A binder at this site had to satisfy two kinds of surface at once. The target, a heavy-metal-associated domain-containing protein from Eubacteriales, presented the carboxylates of Glu8, Asp10, Glu64, Asp66 and Glu68, which are costly to bury without partners, alongside a hydrophobic loop bearing Phe35 and Met36. Nearby, Ala12 and Asn13 lay at the start of a helix.

Target sequence: MQKKFKIEVDCANCAAKIETAIKALPGVKNASVSFMAQKLLLEADDDKFDAVLKDAVKTAKKVEPDFEIEL

Starting antibody Fv: VH: QVQLVQSGGGLVQPGGSLRVSCAASGFTLSDYTMDWVRQAPGKGFEWVGRSRRERSGFTTEYAASVRGRFTISRHTSEDLLYLELNTVKTEDTAVYFCARNTMMKSPSGNITYALDIWGQGTMVTVSS VL: DIQMTQSPSSVSASVGDRVIITCRASQGINSLLAWYQQKPGRAPRLLIYDASNLQSGVPSRFSGRGSGTEFTLTINSLQPEDFATYYCQQGYDRPRTFGGGTKVEIK

All structures and binding outcomes here were predicted by computer, and none was measured. Numbering runs sequentially along each chain. Antibody residues are marked HC (heavy chain) or LC (light chain), and unmarked residues belong to the target.

In the starting design, arginines in and around CDR-H2 faced the acidic residues, CDR-H3 and CDR-L1 met the hydrophobic loop, and CDR-L3 lay against Asp10 and the helix. Each variant was built on and compared with the reference, meaning the best design up to that point.

The first variant combined HC R52E with LC Y92N, and computed binding went down. HC Arg52 in CDR-H2 had formed salt bridges with Asp10 and Asp66, while LC Tyr92 in CDR-L3 had rested on Ala12 and made backbone hydrogen bonds to Ala12 and Asn13. The variant could not be placed reliably on the target, so its contacts were unknown, although a glutamate among carboxylates would be expected to repel them.

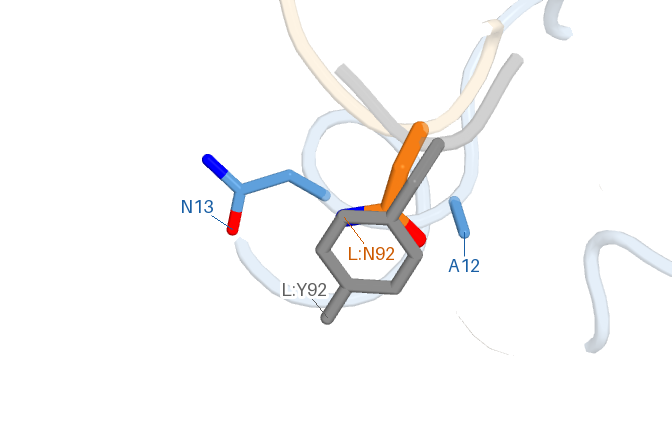
LC Y92N beside Ala12 and Asn13, with the old side chain gray, the new one orange and target residues blue. Dashes in these pictures mark polar contacts in a single prediction; the text counts only contacts that most of the models share.

With HC S56H/T59R, computed binding rose sharply. The original serine and threonine in CDR-H2 had only grazed the acidic surface. HC His56 lay against Asp66 and hydrogen-bonded to its backbone, HC Arg59 formed a salt bridge with its side chain, and HC Arg52 gained one with Glu8. The longer side chains probably reached partners that the short ones could not. This variant became the reference.

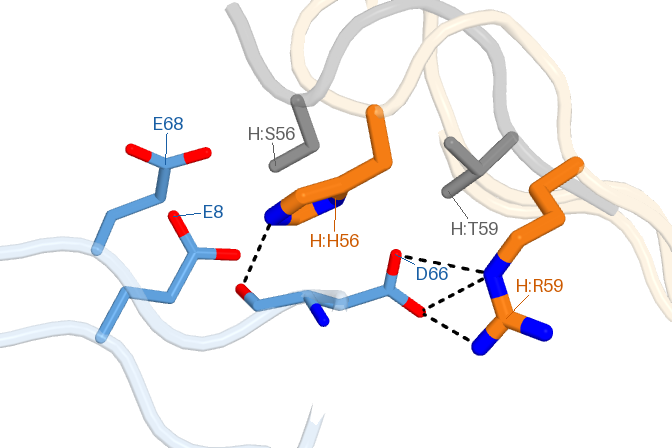
HC S56H/T59R with Glu8, Asp66 and Glu68.

HC R50K with LC R94S brought a large drop in computed binding. HC Lys50 kept the arginine's salt bridge to Asp10, but LC Ser94 in CDR-L3 made no lasting contact where arginine had bridged Asp10 and Glu64. HC Arg52 also lost Glu8. The missing LC charge was the likelier cause, though it was not tested alone.

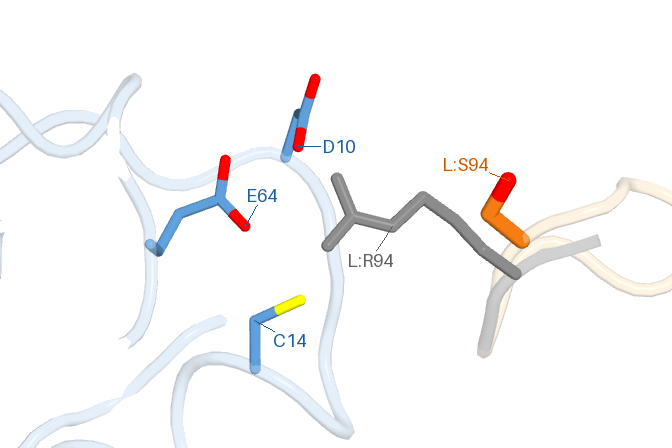
LC R94S with Asp10, Cys14 and Glu64.

Computed binding went up with HC I111V/Y113K, both in CDR-H3. HC Val111 preserved the backbone hydrogen bond to Met36 and the contact with Gln38, while giving up packing against Met36. HC Tyr113 had leaned on Phe35, and the lysine instead formed a salt bridge with Asp10. That pairing plausibly outweighed the lost packing and the loss of the HC Arg52 bridge to Glu8. Both mutations were carried forward.

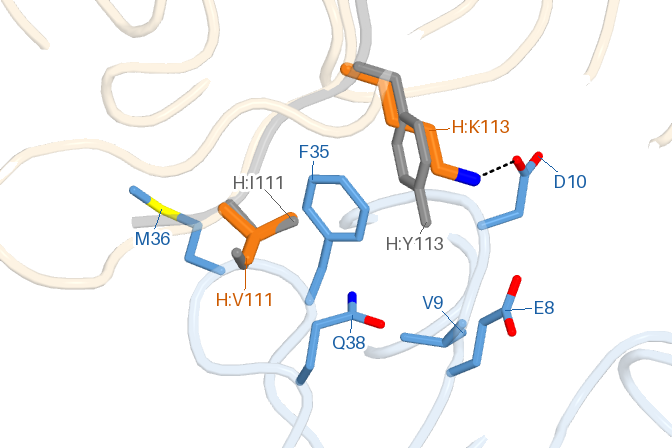
HC I111V/Y113K with Asp10, Phe35, Met36 and Gln38.

Next came HC T112S with LC N30K, which raised computed binding. HC position 112 stayed marginal to Phe35, but LC Lys30 in CDR-L1 lay against Met36, which the asparagine had hardly reached. Lysine's hydrocarbon stem can cover a methionine while its charge stays in water. HC Val111 also settled onto Met36, and HC Lys113 added packing and a hydrogen bond to the Asp10 backbone. This variant became the reference.

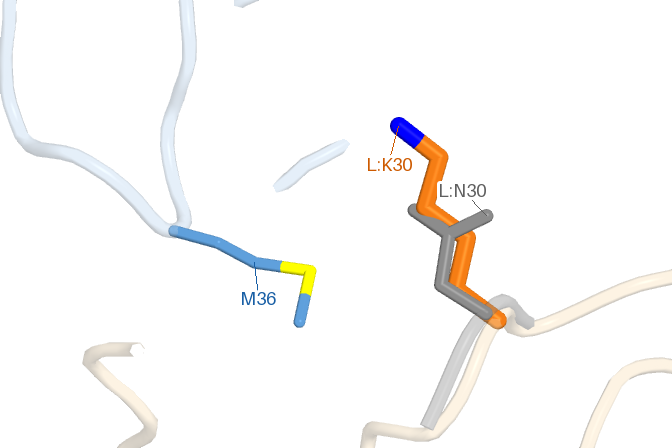
LC N30K beside Met36.

HC H56S/K113F lowered computed binding. HC Ser56 hydrogen-bonded to Glu68 but abandoned the histidine's contacts with Asp66. HC Phe113 still lay against Asp10 and Phe35, yet could offer neither the lysine's salt bridge nor its hydrogen bond, and LC Arg96 lost its bridge to Asp10 as well. The ring probably covered the carboxylate without compensating its charge.

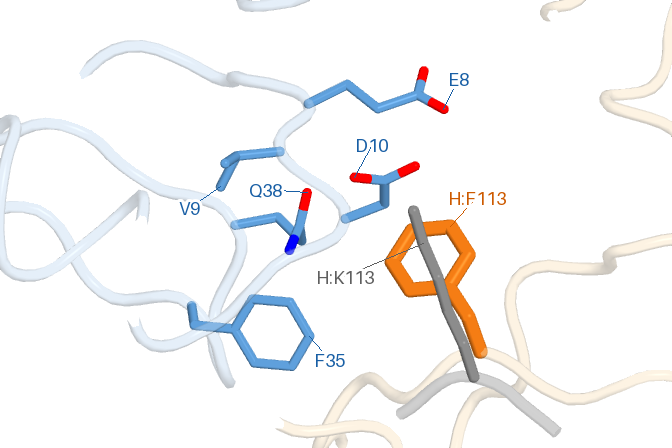
HC K113F with Asp10, Phe35 and neighboring target residues.

Under the CDR-L3 pair LC Y92E/R94W, computed binding fell steeply. LC Glu92 retained the backbone hydrogen bonds but not the tyrosine's packing against Ala12 and Asn13. LC Trp94 touched Cys11 and hydrogen-bonded to Asp10, replacing salt bridges to Asp10 and Glu64. Removing the arginine's proximity to the like-charged Lys17 apparently did not make up for these losses.

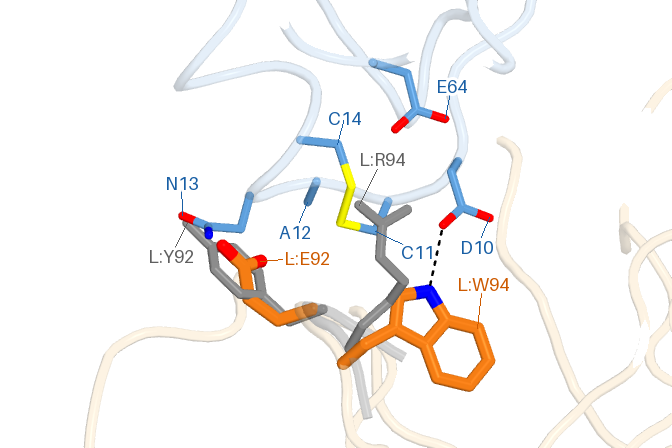
LC Y92E/R94W with Asp10, Cys11, Ala12, Asn13 and Glu64.

For HC N110G/K113F, computed binding went down. HC Gly110 in CDR-H3 lacked the side chain with which asparagine had covered Met36, and LC Lys30 lost that residue too. HC Phe113 again kept the packing but not the polar bonds to Asp10. Both variants carrying this phenylalanine had declined, which suggested a cost, though each included another mutation.

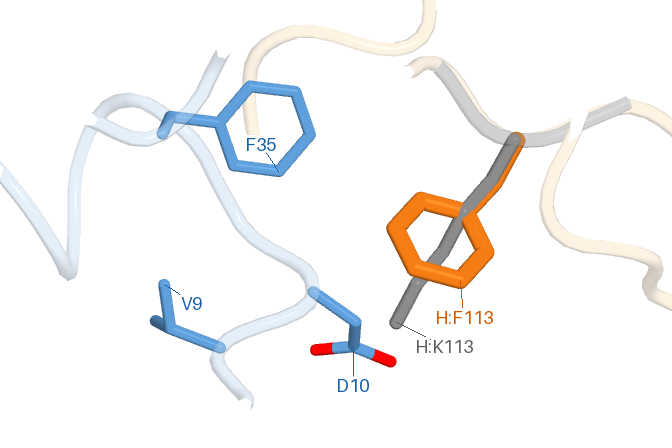
HC K113F with Val9, Asp10 and Phe35.

LC K30T/Y92R sent computed binding far down. LC Thr30 scarcely reached Met36, and LC Arg92 kept the backbone hydrogen bonds while losing the ring's packing on the helix. LC Asp93 also lost its hydrogen bond to Asn13, and LC Arg96 its salt bridge to Asp10. At LC position 92, shape seemed to matter more than charge, since neither glutamate nor arginine had reproduced the tyrosine's fit.

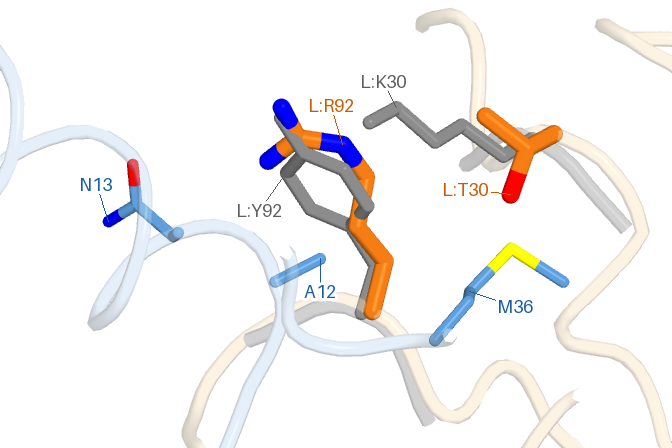
LC K30T/Y92R with Ala12, Asn13 and Met36.

Pairing HC R59I with LC R96W cut computed binding heavily. HC Arg59 had bridged to Asp66, and LC Arg96 in CDR-L3 had engaged both the side chain and backbone of Asp10. Neither hydrophobic replacement held a stable contact, as might be expected opposite carboxylates, and CDR-H2 packing against Asp66 and Glu68 also receded.

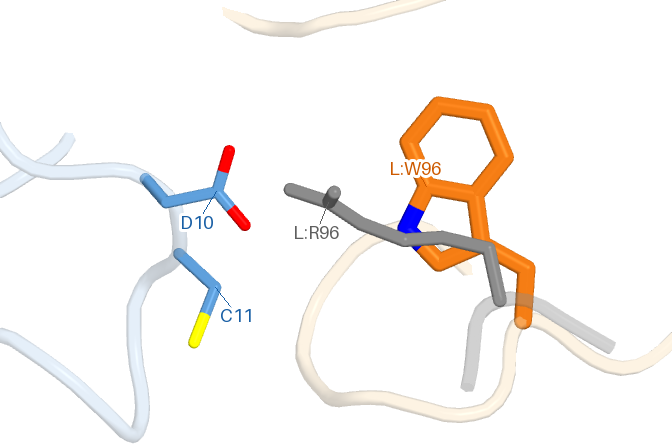
LC R96W with Asp10 and Cys11.

HC H56S/K113W produced a steep fall in computed binding. HC Ser56 only brushed Glu68, while HC Trp113 spread over Val9, Asp10, Phe35 and Gln38 without the lysine's polar bonds. LC Arg96 again lost its Asp10 bridge. This variant differed from HC H56S/K113F only in the ring, so tryptophan was the poorer choice, perhaps because it buried more of an acidic surface.

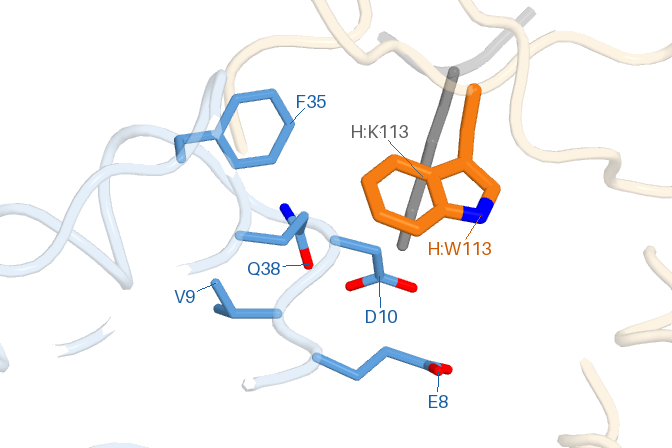
HC K113W with Val9, Asp10, Phe35 and Gln38.

Computed binding dropped substantially with HC G109Y and LC L32R. HC Tyr109 in CDR-H3 found no stable contact where glycine had skimmed Met36. LC Arg32 in CDR-L1 kept the leucine's contacts with Phe35 and Met36 and added a hydrogen bond to the Met36 backbone. However, the antibody shifted on the target, and contacts with Glu8, Asp10 and Met36 were lost elsewhere. Either larger side chain could have forced that movement.

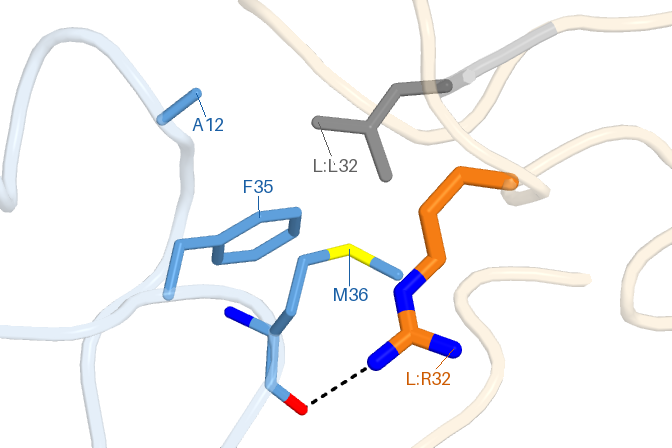
LC L32R with Ala12, Phe35 and Met36.

With HC R59N and LC R96H, computed binding declined. HC Asn59 replaced the salt bridge to Asp66 with a hydrogen bond, while LC His96 left Asp10 and merely grazed Cys11. The drop was smaller than with isoleucine and tryptophan at these positions, possibly because a polar link to Asp66 survived.

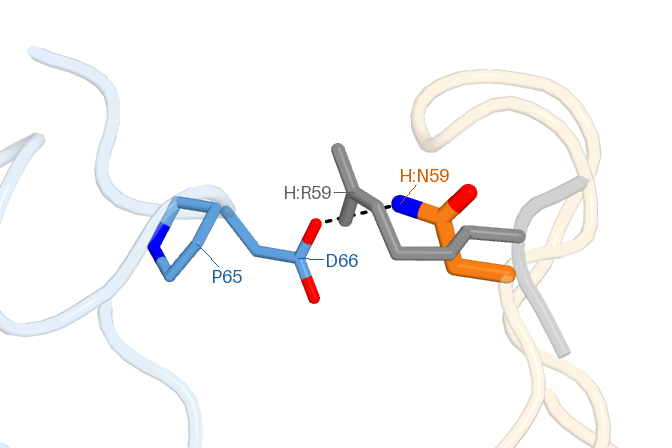
HC R59N with Pro65 and Asp66.

HC R53K with LC S31T left computed binding essentially level. HC Lys53 in CDR-H2 maintained the salt bridge to Glu8, and LC Thr31, like the serine, stayed at the fringe of Met36. Either positive side chain appeared adequate for Glu8. The reference was retained.

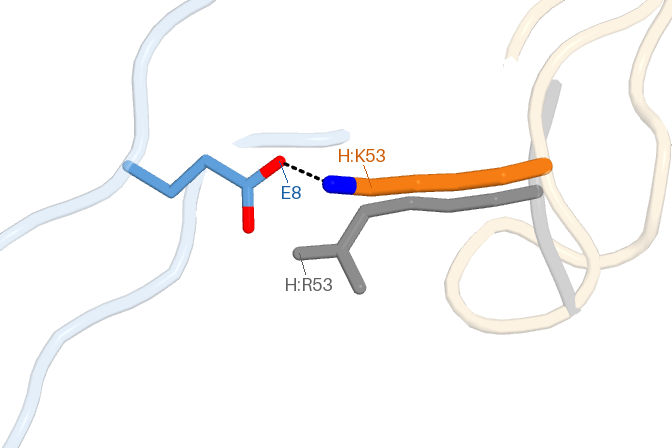
HC R53K beside Glu8.

HC R50F/R59K together with LC Y92T took computed binding down a long way. HC Phe50 lost the salt bridge to Asp10, and HC Lys59 lost the one to Asp66 despite keeping its charge, suggesting that arginine's reach mattered there. LC Thr92 preserved only the backbone bonds to the helix. HC Lys113 also loosened its hold on Asp10 and Phe35, and the individual costs could not be separated.

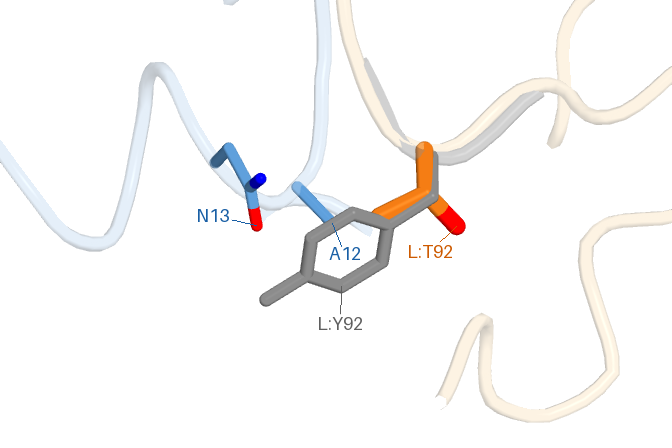
LC Y92T with Ala12 and Asn13.

A large fall in computed binding followed HC N110M/K113H with LC L32Y. HC Met110 still covered Met36, and LC Tyr32 added Ala12 to the leucine's contacts, although LC Lys30 lost Met36. HC His113 kept the hydrogen bond to the Asp10 backbone but not the salt bridge. Histidine is mostly uncharged at neutral pH, so this again pointed to the lysine's charge, though crowding around Met36 may have contributed.

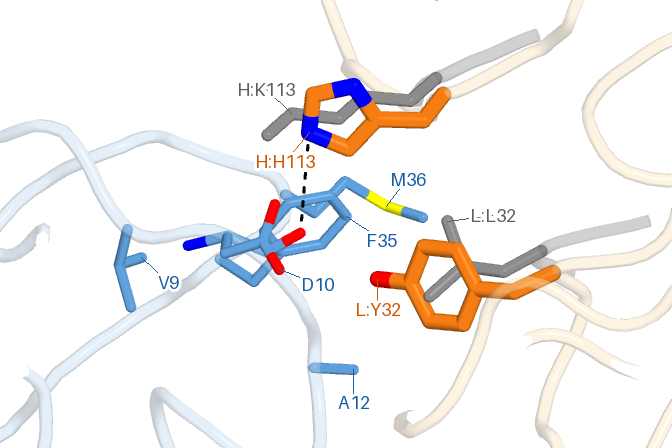
HC K113H and LC L32Y with Asp10, Ala12, Phe35 and Met36.

HC N101L with LC L33V/N53T moved computed binding up. None of these positions, in CDR-H3, CDR-L1 and CDR-L2 respectively, had a stable target contact before or after. LC Arg96 even lost its bonds to Asp10, and HC Lys113 its packing there. The contacts did not explain the gain, and an effect on loop support was only a possibility. All three mutations were kept.

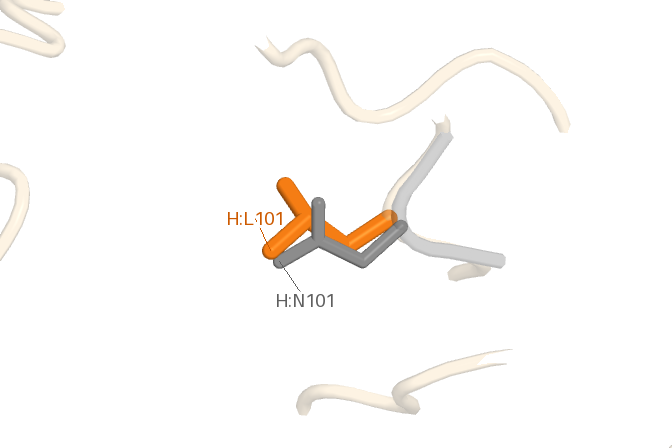
HC N101L, with no target residue close enough to be drawn.

That last variant was the best overall, with a confidently modelled interface and computed binding far above the start. It carried HC S56H/T59R/N101L/I111V/T112S/Y113K and LC N30K/L33V/N53T.

Final sequence: VH: QVQLVQSGGGLVQPGGSLRVSCAASGFTLSDYTMDWVRQAPGKGFEWVGRSRRERHGFRTEYAASVRGRFTISRHTSEDLLYLELNTVKTEDTAVYFCARLTMMKSPSGNVSKALDIWGQGTMVTVSS VL: DIQMTQSPSSVSASVGDRVIITCRASQGIKSLVAWYQQKPGRAPRLLIYDASTLQSGVPSRFSGRGSGTEFTLTINSLQPEDFATYYCQQGYDRPRTFGGGTKVEIK

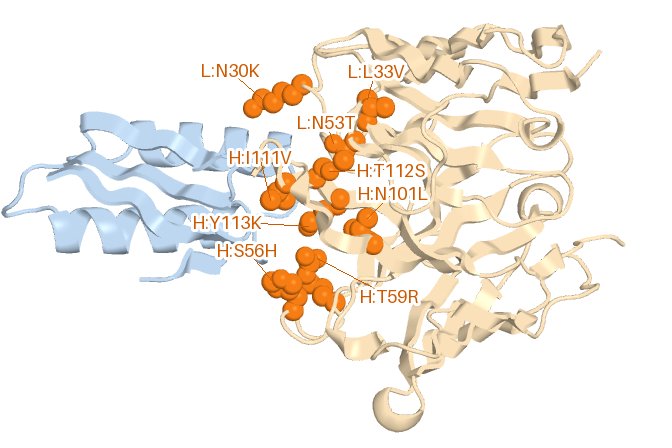
The final complex, with the target pale blue, the antibody pale orange and side chains that differ from the start as orange spheres.

The predictions favored positive side chains placed to reach the target's carboxylates. Asp10 was the hub, held by HC Arg50, HC Arg52, HC Lys113 and LC Arg94, the last also bridging Glu64. Asp66 was best served by HC Arg52, HC Arg59 and the ring of HC His56, while Glu8 accepted arginine or lysine at HC position 53. LC Arg96 was less clearly needed, since the best design kept it without its Asp10 bonds.

Elsewhere, the predictions favored close fit: LC Tyr92 against Ala12 and Asn13, LC Asp93 bonded to Asn13, and LC Leu32, LC Lys30, HC Asn110 and HC Val111 around the hydrophobic loop, with the valine's backbone bonded to Met36. They disfavored acidic, hydrophobic or short replacements for the basic residues facing the carboxylates, rings at HC position 113, loss of the LC Tyr92 ring and extra bulk at LC position 32. Because mutations always came in groups, these preferences were firmer as a pattern than for any single residue.